A minibinder for a dehydrogenase NAD binding domain

The target was the 3-hydroxyacyl-CoA dehydrogenase NAD binding domain-containing protein from Acidimicrobiia.

Target sequence: MTDSVRTVGVVGTGVIGAGWTVRVLARGHDVVAWDPAPDAEDRLRAAIERDWPSAVKLGLFPKADPSRFMWADSAEDLAGRVDWIQESAPENEVVKRPLLQALAAHSGPEVIIASSSSGLLPPQPSGRLRPSGAGADRTPV

Starting binder: MKELKFKSKDGKSRVTAYKDENGKIFLDLKLSSEDPDELREFLEKAYEKIGKKLNLSERQREFFGPFAEFDVLFREALLELKEQ

Modelled complex:
Amino acid sequence: MTDSVRTVGVVGTGVIGAGWTVRVLARGHDVVAWDPAPDAEDRLRAAIERDWPSAVKLGLFPKADPSRFMWADSAEDLAGRVDWIQESAPENEVVKRPLLQALAAHSGPEVIIASSSSGLLPPQPSGRLRPSGAGADRTPV
Amino acid sequence: MKELKFKSKDGKSRVTAYKDENGKIFLDLKLSSEDPDELREFLEKAYEKIGKKLNLSERQREFFGPFAEFDVLFREALLELKEQ
Repeated sequence: MTDSVRTVGVVGTGVIGAGWTVRVLARGHDVVAWDPAPDAEDRLRAAIERDWPSAVKLGLFPKADPSRFMWADSAEDLAGRVDWIQESAPENEVVKRPLLQALAAHSGPEVIIASSSSGLLPPQPSGRLRPSGAGADRTPV
Repeated sequence: MKELKFKSKDGKSRVTAYKDENGKIFLDLKLSSEDPDELREFLEKAYEKIGKKLNLSERQREFFGPFAEFDVLFREALLELKEQ
């Protein structure tokens, strides 16, 4: 498998985003990660260190390296540096709507934005997101 | 053709794909299966059908297919979350 190195953007680095990060790194790709929480980068580094032995047991692709991730300065910075965006922010419309708008506005035209925000309304035809109900306050861990 | 949906046989999992007015592609994932092999099969079929209808570029196709594997491993991480 001689595909070029690819970069996956991971937005939201709780339990789900950390899992994505480990799996992408185990595949031999690069990660650019971001989360608004103040100690999220340190927690992601700890999660990678904790979970990497399991990834080794499951098997690594060539050039897999647990250090091949970067922390972005912002969601906008991340969006401009990646080939794909995996978004796992809290199911909270106040948080998720402006985030998805920023990611869309600052990513290249071929970058696909995948969101695990099932239960939230899809973006409006004009690119706006609609508020969802009270369940939007939950935070993925 | 603004929205494409693909659902699992039991209707509990779906992938919804759509484009905004600038052509930006979004995927909305709702995954609700405890069987990783069943989830992998569902996602592989969904991504194949949606990818064909979206007229993906060569670069987009290189990522689109392999994400079925990531989604299975992502589901395993979600099961760990439920045990907290």

Nothing was tested at the bench, so every structure and effect on binding here is a prediction.

The first mutant, L29I, was predicted to bind more tightly than the starting binder. L29, in the binder's third strand, had formed backbone hydrogen bonding with target S115. In a shifted pose, I29 extended that pairing to S117, while binder K30 lost contact with target S118. Isoleucine suits strands, but any effect on these backbone bonds was probably indirect. This mutant became the current lead.

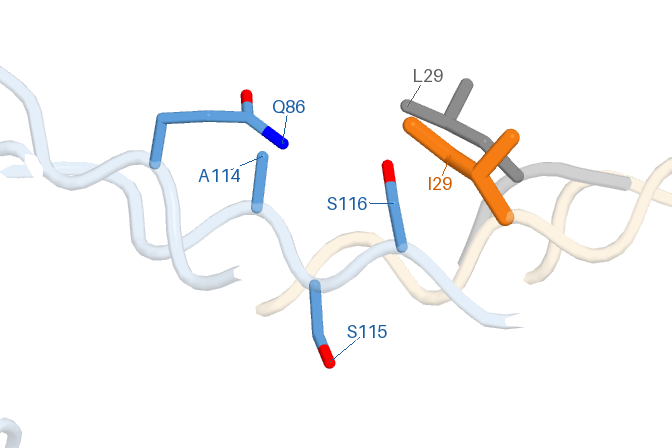
L29I near target Q86 and A114 to S116, with the old side chain gray, the new one orange and target residues blue. Each close-up shows one of several predicted models, with close polar atoms joined by dashes; the text follows the consensus of the predictions, so the two can differ.

Introduced into that lead, K7Y/S33T/F70M was a predicted improvement. Binder positions 7 and 33 had no steady target contact before or after. In the second helix, F70 had rested against target R27, whereas M70 also reached W20 and V24. Flexible methionine may have fitted this helical surface better, though no substitution was tested alone. All three were carried forward.

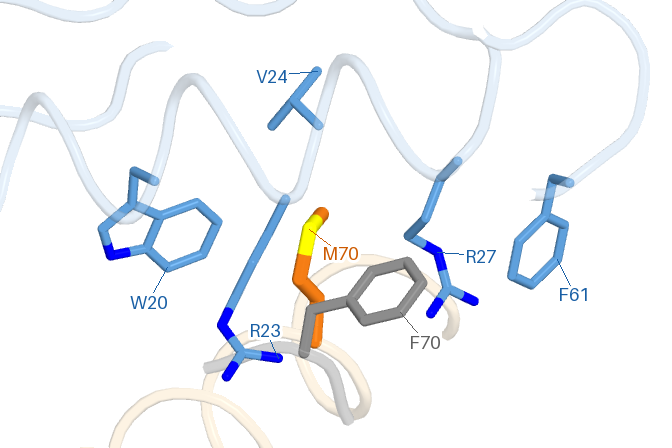
F70M with target W20, R23, V24 and R27.

With K24H/Q60N/F63K, the modelled grip loosened. Binder K24 had lain against target A104 and I113 and hydrogen-bonded to S107 and the backbone of G108 and V111. The shorter histidine reached only A104 and S107. Binder N60 kept its bond to the target's E110 backbone and added one to R6, but K63 lost phenylalanine's contacts with target R6 and D83. The cost could not be assigned to one substitution, and the lead stood.

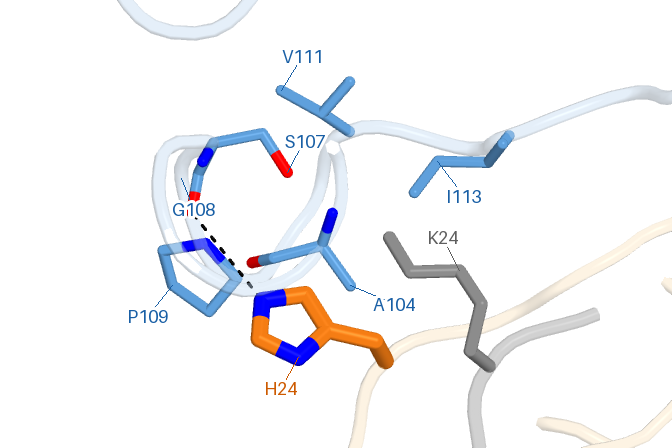
K24H with target A104, S107, G108, V111 and I113.

I25V underperformed the current lead in the prediction. Like isoleucine, valine in this binder strand touched target I112 and paired with the I113 backbone. The pose shifted, however, and binder F74 lost target W20. The local contacts did not explain the result, although a smaller side chain may have filled the space less well.

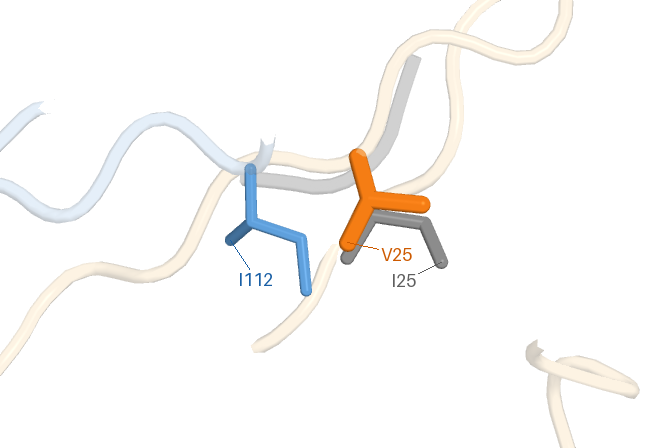
I25V beside target I112.

Q60E produced looser predicted binding. Binder Q60, in the second helix, had hydrogen-bonded to the backbone of target E110. Glutamate still lay against E110 and I112 but lost that bond, plausibly because it cannot donate hydrogen as an amide does. The shift also brought binder E62 near the like-charged target D3.

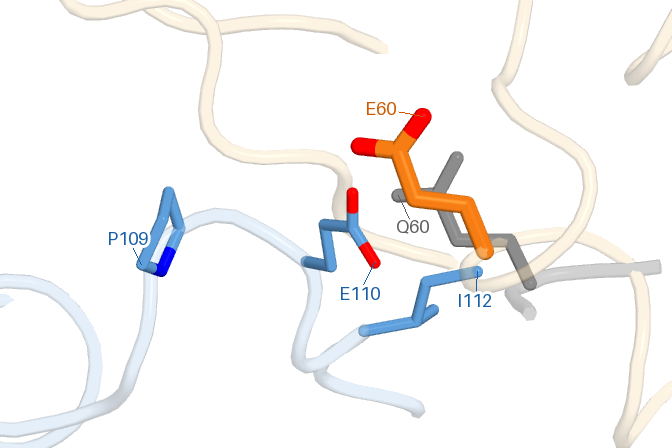
Q60E with target P109, E110 and I112.

I29L/S57V/F74Y sharply lowered predicted affinity. Binder L29 kept the pairing with target S115 and S117, so that pairing did not require isoleucine. Valine could not reproduce the hydrogen bond from binder loop residue S57 to target E110. Binder F74 had nestled among target I16, G19, W20 and R23, whereas tyrosine retained only I16. Either loss could have mattered.

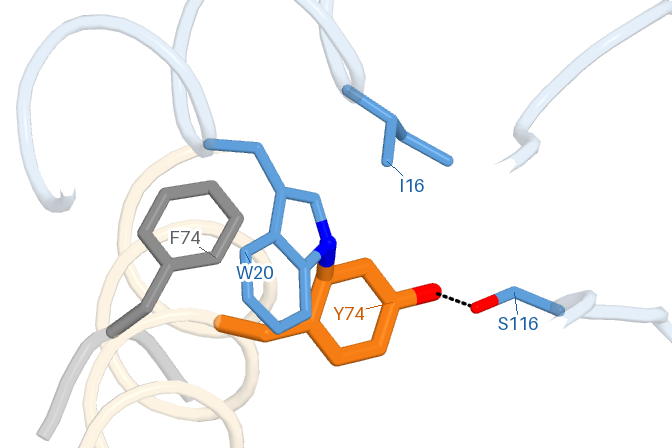
F74Y with target I16, W20 and S116, the old binder laid onto the new pose.

L27T was predicted to bind more loosely than the current lead. From the binder's third strand, leucine had covered target W84, I112 and A114. Threonine preserved the backbone pairing with I113 and S115 but lost those side-chain contacts, suggesting that the position needed a larger hydrophobic group.

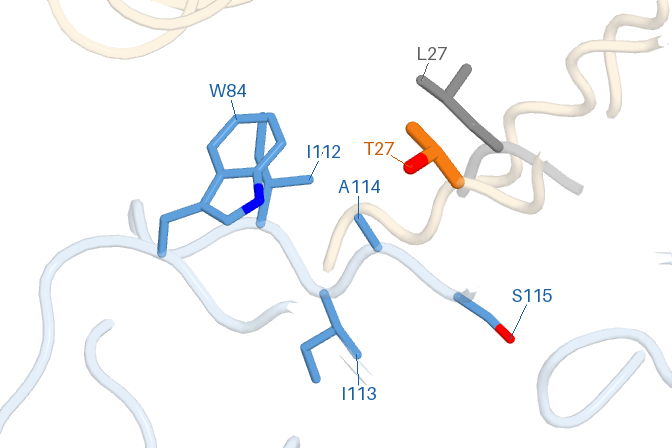
L27T with target W84 and I112 to S115.

K24E/E62Q/F63R was a large predicted setback. The model could not place this mutant reliably, so its contacts were unknown. It reversed the charge where binder K24 had bonded to the target's S107 to V111 loop, and put arginine where F63 had met target R6. Both were plausible liabilities, while binder E62 had only grazed R6, but none was isolated.

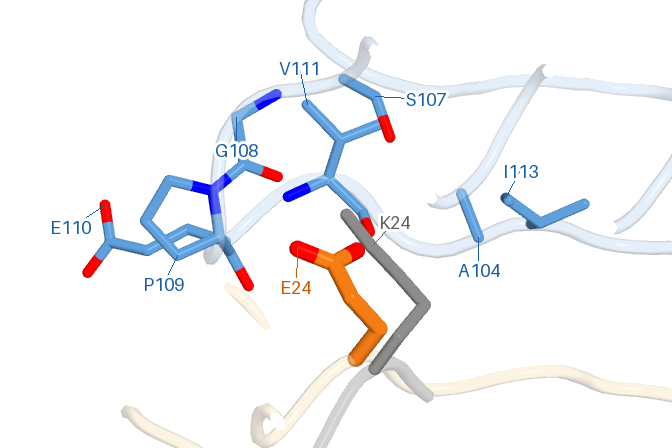
K24E laid onto the earlier design's pose, with target A104, S107 to V111 and I113.

With K30A, the modelled grip neither tightened nor loosened appreciably. In the current lead, binder K30 had again been touching target S118, while alanine only brushed S117 and L120. The lysine contact seemed dispensable, but the substitution was not kept.

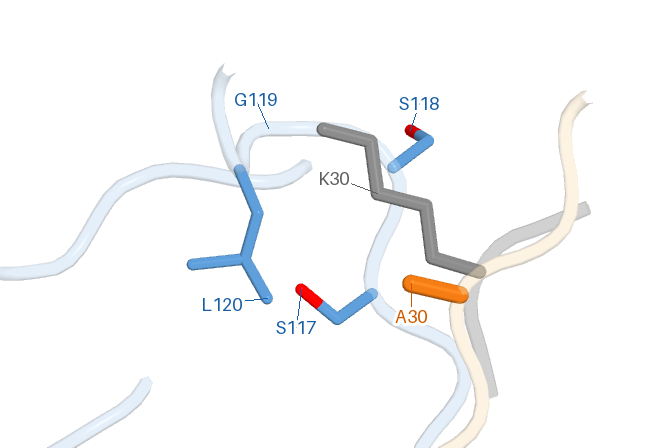
K30A with target S117 to L120.

L27D fell far below the current lead in the prediction. Aspartate retained the binder's strand pairing and contact with target A114 but lost W84 and I112, and binder S57 lost its bond to target E110. A charge on this hydrophobic patch probably compounded the loss of bulk seen with threonine.

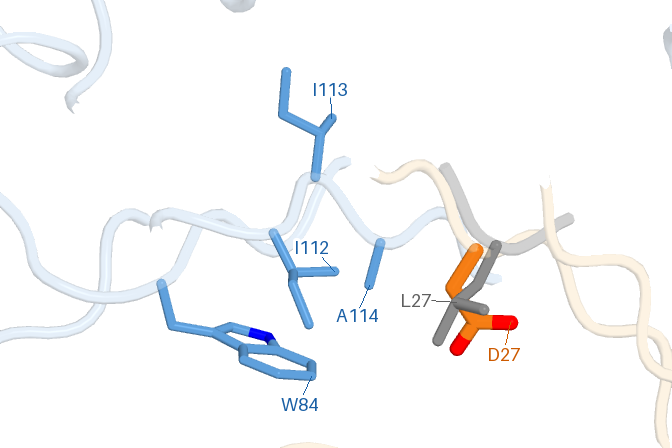
L27D with target W84 and I112 to A114.

S57Y produced much looser predicted binding. Tyrosine leaned against target E110 without the serine's hydrogen bond, and a new salt bridge from binder R59 to E110 did not compensate. Valine had lost the same bond, suggesting that this binder loop needed a small, well-placed hydroxyl.

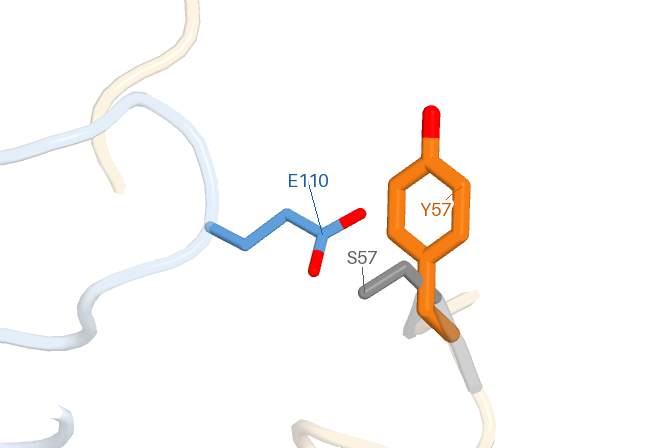
S57Y beside target E110, the old binder laid onto the new pose.

E21V left predicted affinity about the same. Neither side chain at this binder loop position touched the target steadily, which probably explained why removing the charge mattered little.

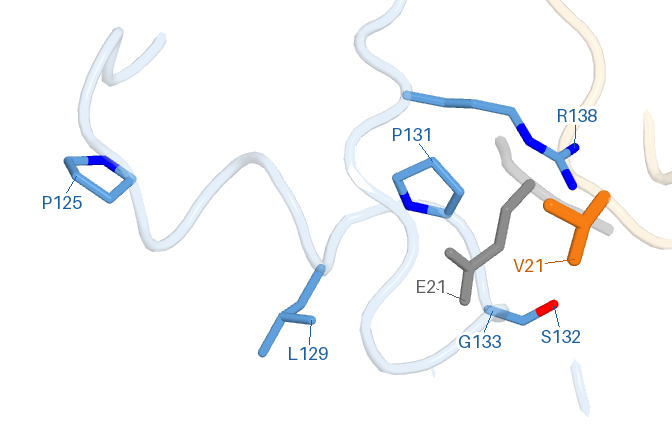
E21V with target P125, L129, P131 and R138.

E21D was predicted to bind much like the current lead. The shorter acid also made no lasting contact, and although the pose shifted to bring binder Y7 against target R138, no clear benefit followed. Neither substitution at position 21 was kept.

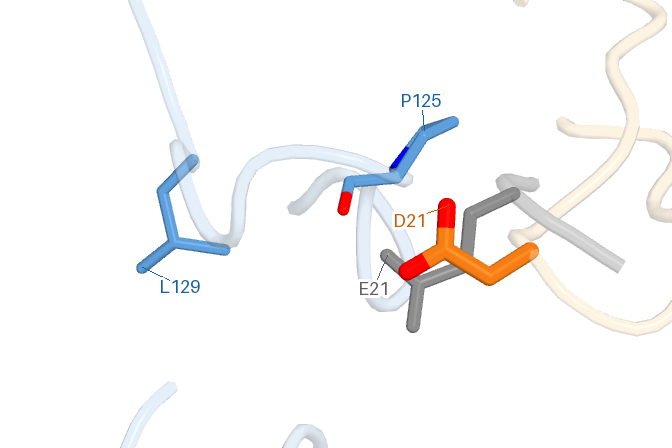
E21D with target P125 and L129.

A77I was a neutral change in the model. Alanine in the binder's second helix had only skimmed target R23, whereas isoleucine settled against R23 and target L58. The added contact brought no evident gain, and the lead stayed as it was.

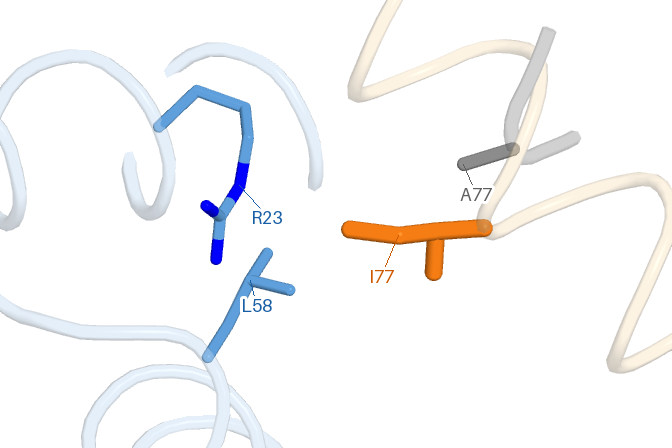
A77I with target R23 and L58.

With F64Y, the modelled grip loosened greatly. Binder F64 had rested on target W84. Tyrosine kept that contact and added I112, but the pose moved and binder F74 lost target W20. The contacts did not readily account for so large a drop, though the hydroxyl may have been hard to accommodate in hydrophobic surroundings.

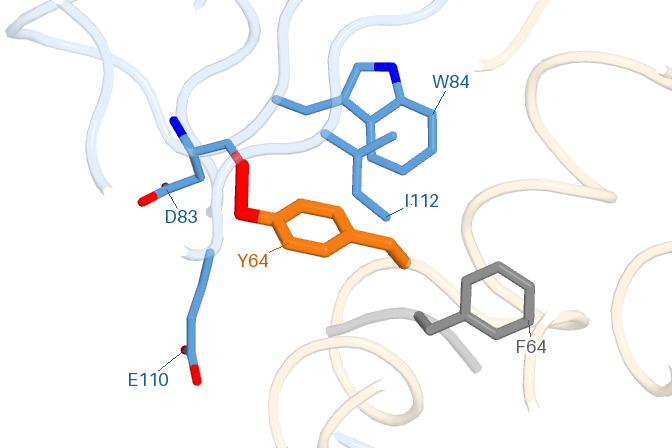
F64Y with target D83, W84, E110 and I112, the old binder laid onto the new pose.

D71K badly underperformed the current lead in the prediction. Binder D71 had lain against target W20, whereas lysine found no steady partner. Binder R59 also lost its salt bridge to target D83, and binder F74 lost target I16. The longer, oppositely charged side chain may have unsettled the whole helix's placement.

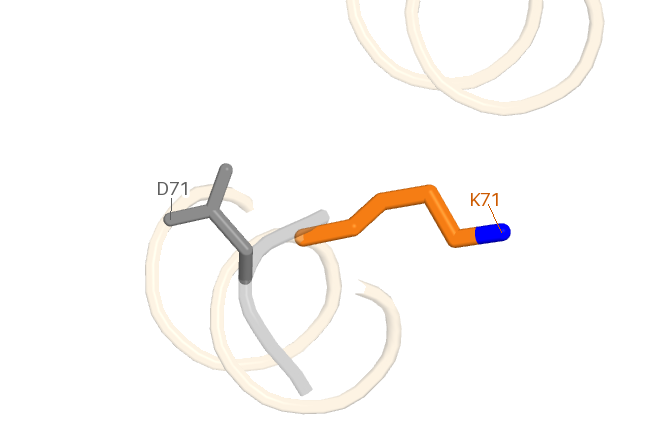
D71K with the old binder laid onto the new pose and no target residue close enough to draw.

L73A produced roughly equivalent predicted binding. Both leucine and alanine only grazed target R23, so bulk at this binder helix position appeared unnecessary. The lead kept its leucine.

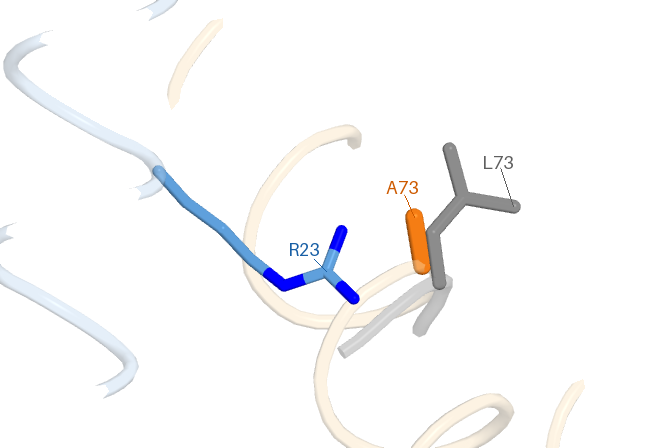
L73A beside target R23.

K24Y/E62Y/R75L lowered predicted affinity steeply. No trustworthy arrangement of the complex emerged, leaving the new contacts unknown. The mutant removed binder K24 with its loop bonds, E62 with its marginal contact, and R75, which had hydrogen-bonded to target S116. Every mutant replacing K24 had fared worse, but always with other substitutions present.

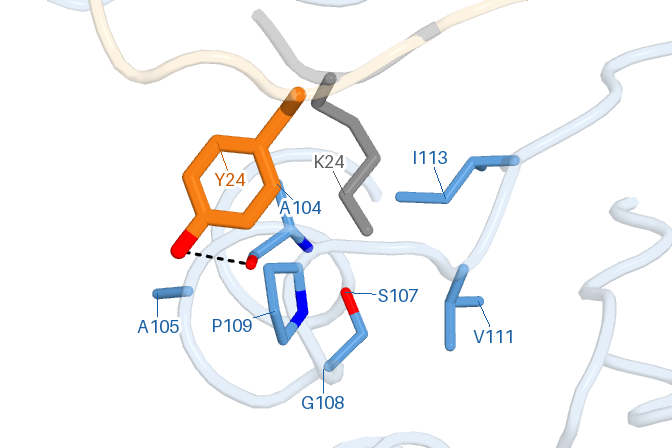
K24Y with target A104, S107, G108, V111 and I113.

F63I was predicted to bind more tightly than the current lead. Binder F63 had touched target R6 and D83, while isoleucine kept R6 and exchanged D83 for W84. In the shifted pose, binder F67 reached target H29 and binder D71 hydrogen-bonded to target W20, although binder E69 lost its salt bridge to target R27. A compact hydrophobic side chain may have seated the helix better, consistent with the poor showing of mutants carrying lysine or arginine here. The substitution was kept.

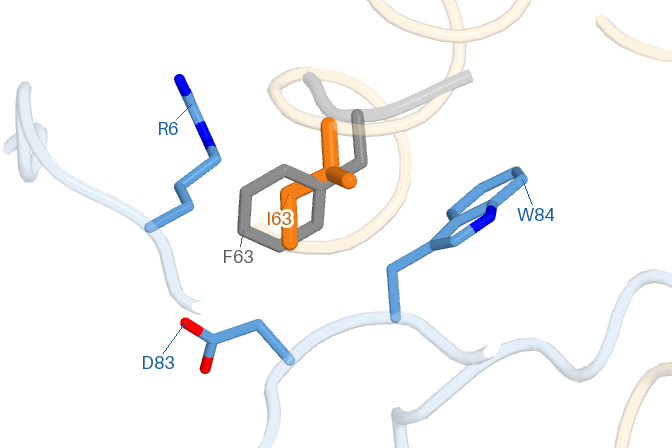
F63I with target R6, D83 and W84.

The best design overall carried K7Y/L29I/S33T/F63I/F70M. It was predicted to bind far better than the starting binder, with a confidently modelled interface.

Final binder: MKELKFYSKDGKSRVTAYKDENGKIFLDIKLSTEDPDELREFLEKAYEKIGKKLNLSERQREIFGPFAEMDVLFREALLELKEQ

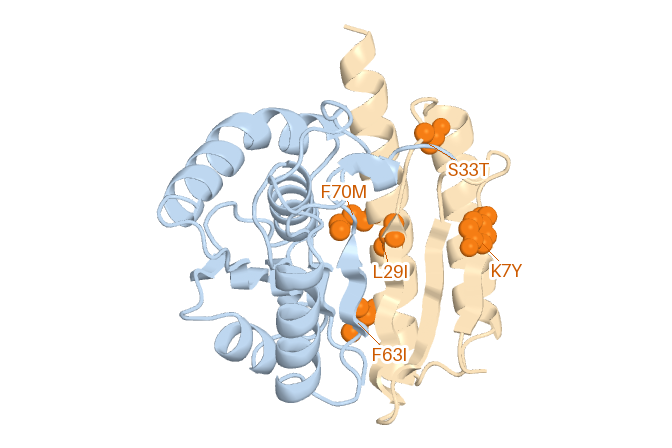
The final complex, with the target pale blue, the binder pale orange and side chains that differ from the start as orange spheres.

For this target, the predictions favored a binder strand paired with target I113, S115 and S117, with isoleucine at binder positions 25 and 29 and leucine at 27 covering target W84, I112 and A114. Alongside it, they favored a hydrophobic helix face: binder I63, F64 and F67 around target W84, and M70 and F74 around target W20. The preferred polar residues were binder S57 and Q60, bonding to target E110, and D71 beside target W20. Binder K24 and R75 also looked worth keeping, although the evidence for them, as for M70 and F74, came from combined substitutions.

The predictions argued against shrinking binder position 25, placing small polar or charged residues at 27, losing the hydrogen bonds at 57 and 60, adding a hydroxyl at 64, or reversing the charge at 71. Binder positions 21, 30, 73 and 77 tolerated the substitutions tried, with little predicted gain or loss.